# A nanobody against a Bacteroides cyclic nucleotide-binding domain

A tryptophan on a β-strand, flanked by an isoleucine and a phenylalanine, is the landmark of this site. It belongs to the target, a cyclic nucleotide-binding domain protein from Bacteroides.

Target sequence: MNKSNMENIIKGIRQYYPVSDSSLEVLFSYMKKMELPKKHLLIHGGVLDRHVYFIEKGFCRSYCLRDGEEITIWFSREGDITFAMKDLYHNQPGYEYVELLEDCELYAIRIEDLNQIYETNIEIANWGRVIHQECL

Starting nanobody: DVQLVESGGGLVQPGGSLRLSCAASGDFFRINLMGWYRQAPGKQRELVATISRRGRADYADSVKGRFTISRDNAKNTVYLQMNSLRPEDTAVYYCNAIVRLRDGDFTDYWGQGTLVTVSS

Co-folded model of the target and the binder:
Amino acid sequence: MNKSNMENIIKGIRQYYPVSDSSLEVLFSYMKKMELPKKHLLIHGGVLDRHVYFIEKGFCRSYCLRDGEEITIWFSREGDITFAMKDLYHNQPGYEYVELLEDCELYAIRIEDLNQIYETNIEIANWGRVIHQECL
Amino acid sequence: DVQLVESGGGLVQPGGSLRLSCAASGDFFRINLMGWYRQAPGKQRELVATISRRGRADYADSVKGRFTISRDNAKNTVYLQMNSLRPEDTAVYYCNAIVRLRDGDFTDYWGQGTLVTVSS
């Protein structure tokens, strides 16, 4: 795992909890790197996704559809995470679409893997508690 | 329902400044995101800036460094400080609020708009 390629993600994590290098290495070992172009639709409303995405480079928005119109509900940038709320919290398809507004470098982790890390790594579990409280 | 009332539009010369205000009233509990969009004649409505409940701001590229969005939580009011105005900033500016519903879905509310004209 090359932490020099993930400086924005590390900064984003550490603004919420002082996660050690060894705990970061555990978290990163489950991640898959993705390089995706502007306008790519990362998450589709109504479709189960089961991932959390960490943004190293780029910019994206979350939107939902109401009466056929897009409602932009959030923006995410370097150091942020993005996901669909019902997907994460209820294992159900969410309402959110996530669209890349720039070419992005993302790191994806399966929600199942993240939950398993929470059970075995106290620092990552505390980070999760803090970040999810901030999102709710 | 949420009602949004914009103010502060007007006529200004290039290089000038204006400050827009958007006051939210009614059932503004659970407003997740507020922002400004603009629509020039013959163009689609476009994002200008947003600000979250926690104060995080995001800007369209065309206004970065010139516009600043801010929020007064006590007054439930959002401001858009527009500096170094250009003729291409001429548009009707609309305030927008995103409200999260009980089932986890979202809806939005819009103000009536305030006209900003930048001309010499």

Residues are numbered sequentially along each chain, not by an antibody scheme. At the start, binder L33 and S52 rest on that tryptophan, target W74, while binder L47 and T50 meet target F75. CDR3 reaches target R66, I71, I73 and Y95.

All structures and binding effects here are computed rather than measured. Each variant is made from, and compared with, the parent sequence, meaning the best design so far.

## 1. A57T

Is this binder improved by A57T?

Prediction: It appears so. The CDR2 alanine only grazes target R77, and threonine has no lasting target contact, so the contacts do not explain the gain. A57T joins the parent sequence.

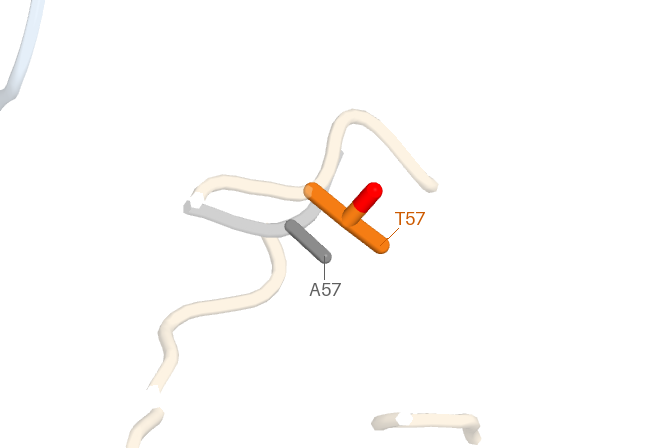
A57T, with the old side chain gray and the new one orange; target residues, blue in other close-ups, are too distant to be drawn. Here and below, any dashes link polar atoms that lie close in one sampled model; a bond that most other predictions lack is treated as absent in the text.

## 2. T50K and D108W

Is pairing T50K with D108W a good or bad idea for binding?

Prediction: A bad idea; modelled binding drops. In CDR2, position 50 trades packing on target F75 for a salt bridge with target D80. In CDR3, position 108 leaves target I71 for I73, W74, M85 and E96. The nanobody adopts a different pose, perhaps to accommodate the larger side chains. Neither swap can be blamed alone, and neither is kept.

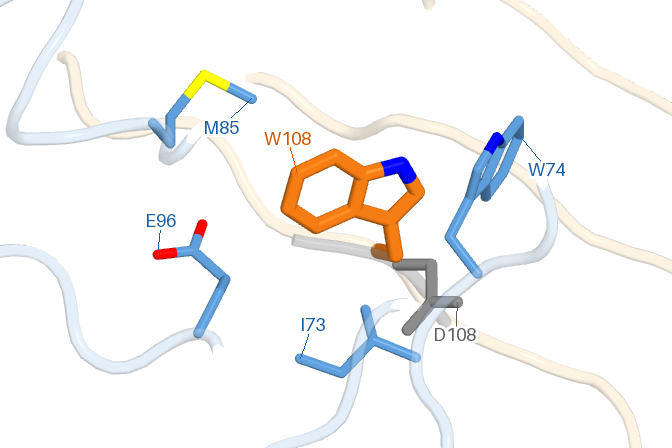
D108W with target I73, W74, M85 and E96, the old binder overlaid on the new pose.

## 3. D105I

Would ordering D105I give a better binder than the parent sequence?

Prediction: No, a worse one. This CDR3 aspartate forms a salt bridge with target R66 and lies against target Y95. Isoleucine keeps the tyrosine contact but cannot pair with a charge. New hydrogen bonds from binder R54 and T107 apparently fail to compensate, and D105 stays.

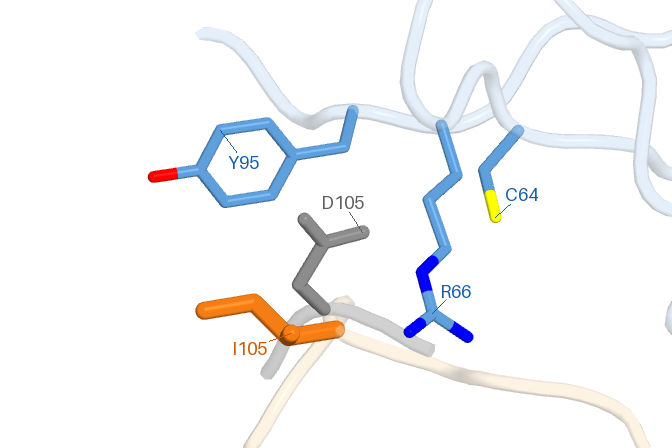
D105I with target C64, R66 and Y95.

## 4. D58I and G104S

Does the variant with D58I and G104S gain or lose affinity?

Prediction: It gains a great deal. In CDR2, position 58 gives up a salt bridge with target R77 and now touches target F59 as well as F75, two rings that plausibly favor a nonpolar neighbor. Binder D61 takes up the pairing with target R77.

In CDR3, glycine 104 hardly reaches target Y95, whereas serine settles against target K86, as does binder D103. Either swap could drive the gain, and both are carried forward.

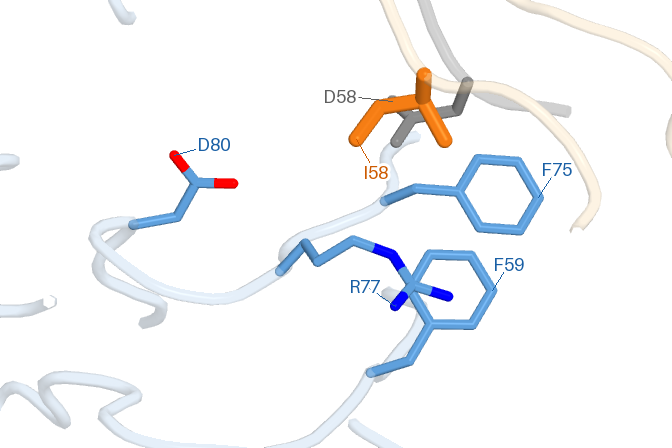
D58I with target F59, F75, R77 and D80.

## 5. R100L

If the binder carried R100L, would its binding get stronger?

Prediction: No, it is expected to weaken sharply. The CDR3 arginine only brushes target M85 and L136, and leucine holds no steady contact. Yet the pose shifts, breaking the hydrogen bond from binder D103 to target Y95 and the salt bridge from binder D105 to target R66. Arginine may help position the loop, and it is retained.

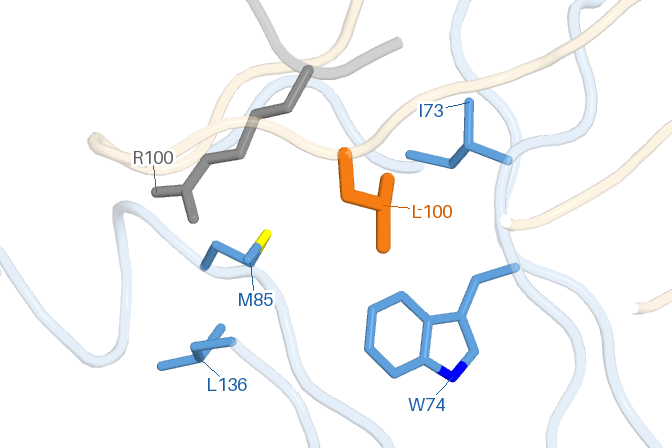
R100L with target I73, W74, M85 and L136.

## 6. R56Y

Does R56Y improve this binder?

Prediction: It appears not; computed binding is far worse. This CDR2 arginine lies on target W74, hydrogen-bonds to the backbone of target F75 and forms a salt bridge with target D80. Tyrosine instead leans on target F59, F75 and R77 in a shifted pose. Aromatic packing seems a poor substitute for those polar anchors, so R56 remains.

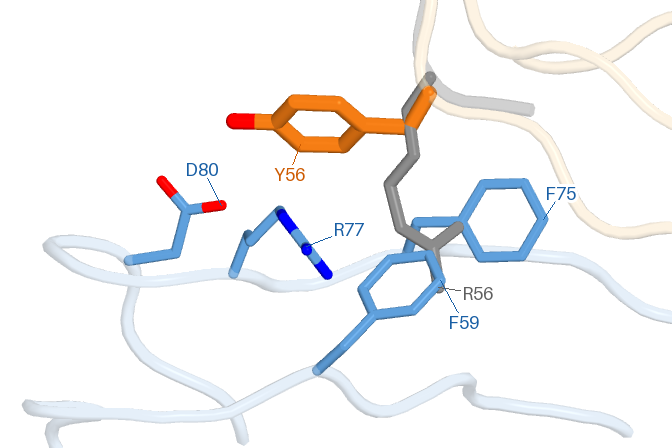
R56Y with target F59, F75, R77 and D80, the old binder overlaid on the new pose.

## 7. D103E

What about D103E: good idea or bad?

Prediction: Bad; modelled binding falls. The CDR3 aspartate nestles against target K86 and Y95, making a salt bridge with the first and a hydrogen bond with the second. Glutamate offers only a backbone hydrogen bond to target Y95. Since the charge is unchanged, the extra length probably misplaces the carboxylate. The swap is dropped.

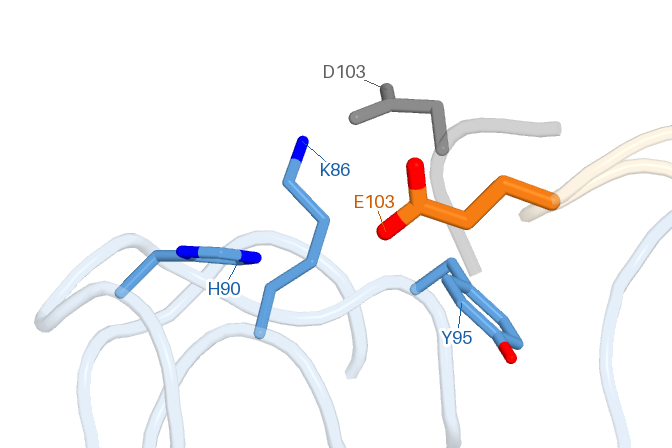
D103E with target K86, H90 and Y95.

## 8. R100W

Would ordering R100W yield a better binder?

Prediction: No, a far worse one. Tryptophan presses on target W74 and M85, where arginine made only glancing contact with the target. However, the pose shifts, and binder L47, S52 and R54 lose their packing on target F75, W74 and E134, respectively. Both hydrophobic replacements at position 100 move the binder, suggesting that arginine supports the pose. R100 stays.

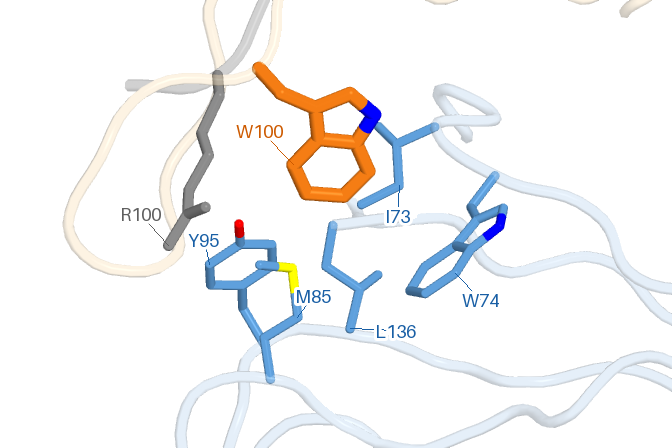
R100W with target I73, W74, M85, Y95 and L136.

## 9. I58D and S104R

Is affinity gained or lost with I58D and S104R together?

Prediction: Much of it is lost. In the parent sequence, I58 covers target F59 and F75, and S104 touches target K86. The variant cannot be placed reliably, so its contacts are unknown. Charge beside the rings, or arginine beside a lysine, could each be unfavorable. Neither swap is kept.

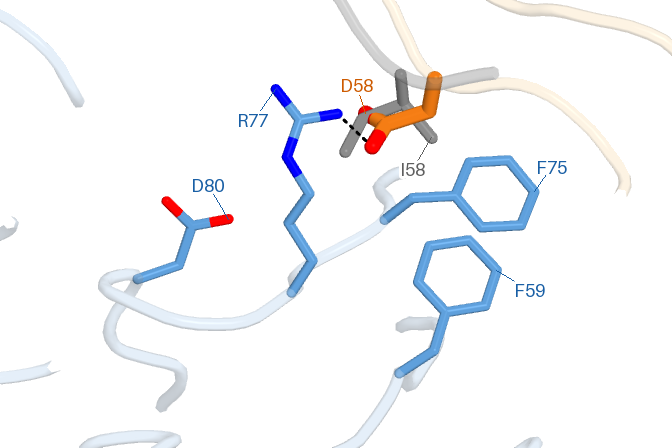
I58D with target F59, F75, R77 and D80.

## 10. R54K and I98Y

If the binder carried R54K and I98Y, would it bind more strongly?

Prediction: No, binding is expected to weaken greatly. In the parent sequence, R54 of CDR2 lies against target Q133 and E134, and I98 of CDR3 meets target I73. No trustworthy pose emerges for the variant. Lysine may lack the reach, or tyrosine may be too bulky, but the effects cannot be separated. Both swaps are discarded.

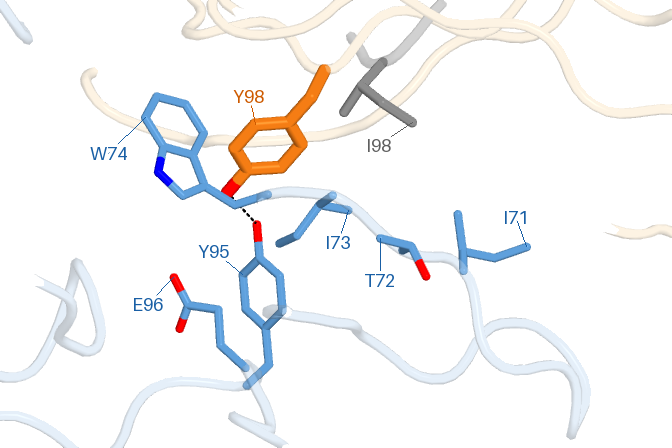
I98Y with target I71, T72, I73, W74, Y95 and E96.

## 11. I58L

Is the binder improved by I58L?

Prediction: It appears not; computed binding worsens. Leucine still touches target F59 and F75 and adds target L101. But the pose shifts, and binder L47, S52 and R54 again lose their packing. Shape seems to matter here alongside hydrophobicity, and the β-branched isoleucine is retained.

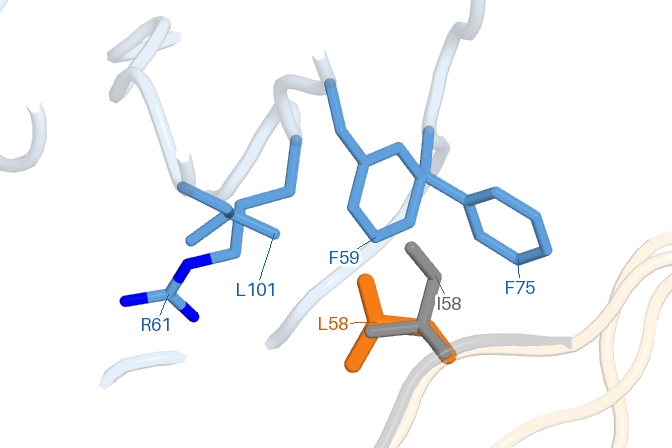
I58L with target F59, R61, F75 and L101, the old binder overlaid on the new pose.

## 12. S104M

Is S104M a good or bad idea for binding?

Prediction: A good idea; modelled affinity rises. Serine touches only target K86, while methionine reaches target M85, K86, Y89 and H90. Its long, flexible, uncharged side chain probably molds to this helical surface. S104M enters the parent sequence.

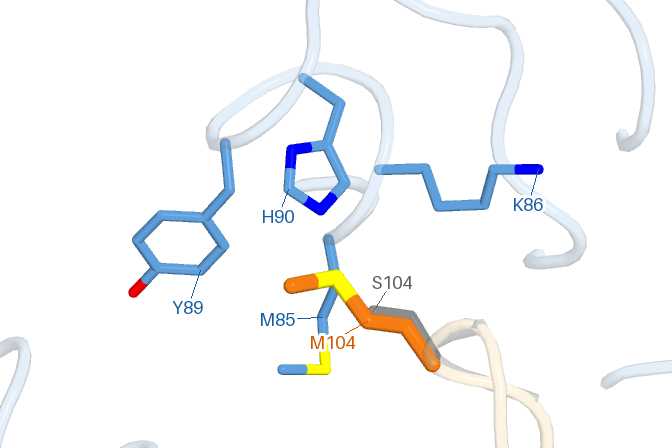
S104M with target M85, K86, Y89 and H90.

## 13. L33A and F106Y

Would a variant with L33A and F106Y be a better binder to order?

Prediction: No, a worse one. In CDR1, alanine still touches target W74, though with less side chain to offer. In CDR3, tyrosine keeps the backbone hydrogen bond to target R66 and the contact with target I73, but loses target M85. Binder R56 also loses its hydrogen bond to the target backbone. Either swap might loosen the fit, and neither is adopted.

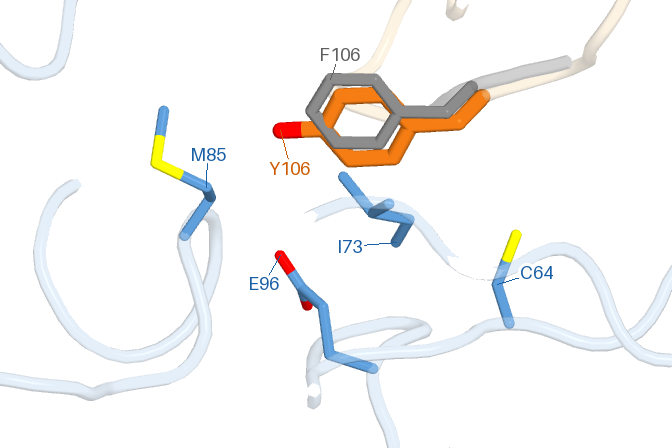
F106Y with target C64, I73, M85 and E96.

## 14. D108L

Does the D108L variant gain or lose affinity?

Prediction: It loses heavily. Both side chains sit against target I71, seemingly a natural partner for leucine, so the local contact does not explain the result. Farther away, binder S52 and R56 come off target W74, and binder R54 loses its hydrogen bond to the backbone of target Q133. The effect may be indirect. D108 stays.

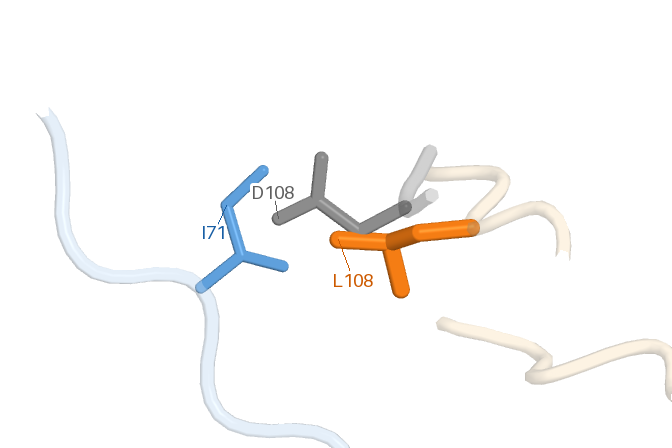
D108L with target I71.

## 15. D103W and M104F

If the binder carried D103W and M104F, would binding strengthen?

Prediction: No, it is expected to become much weaker. Tryptophan reaches target Y89 and L136 but gives up aspartate's polar bonds to target K86 and Y95. Phenylalanine keeps target M85, K86 and H90 and adds a backbone hydrogen bond to target Y95, but loses target Y89. The lost salt bridge echoes D103E, although added bulk at either position could also matter. Neither swap is kept.

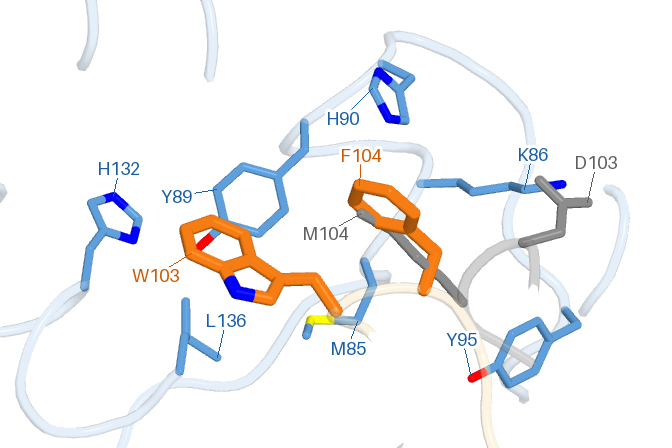
D103W and M104F with target M85, K86, Y89, H90, Y95 and L136.

## What this target wants from a binder

The best design overall carries A57T, D58I and G104M, the last reached by way of serine. It is predicted to bind far better than the starting nanobody, with a confidently modelled interface.

Final sequence: DVQLVESGGGLVQPGGSLRLSCAASGDFFRINLMGWYRQAPGKQRELVATISRRGRTIYADSVKGRFTISRDNAKNTVYLQMNSLRPEDTAVYYCNAIVRLRDMDFTDYWGQGTLVTVSS

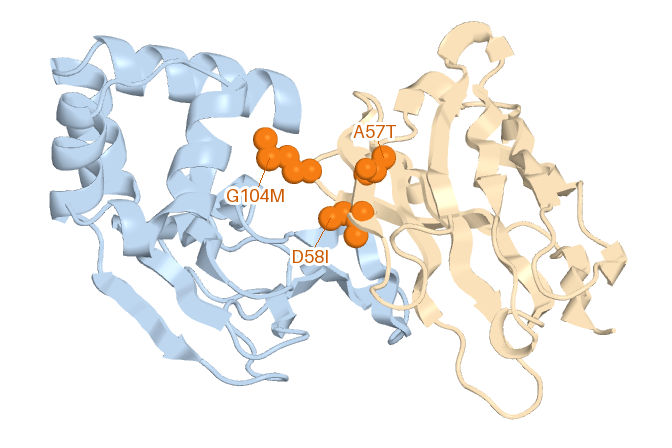
The final complex, with the target pale blue, the binder pale orange and the side chains that differ from the start as orange spheres.

The predictions favor nonpolar cover for target I73, W74, F75 and F59, supplied by binder L33, L47, I58, I98 and F106. At binder position 58, isoleucine is preferred to leucine. At position 104, methionine suits the target's helical surface from M85 to H90.

Around this core, they favor well-placed charges: binder R56 with target D80, binder D105 with target R66, and the short binder D103 with target K86. Binder R54 also pairs with target E134, though no variant isolates its role. Binder T57, R100 and D108 are favored for reasons their direct contacts do not reveal.

The predictions argue against replacing binder R56, R100, D105 or D108 with hydrophobic side chains, lengthening D103, or adding local packing at the cost of the overall pose.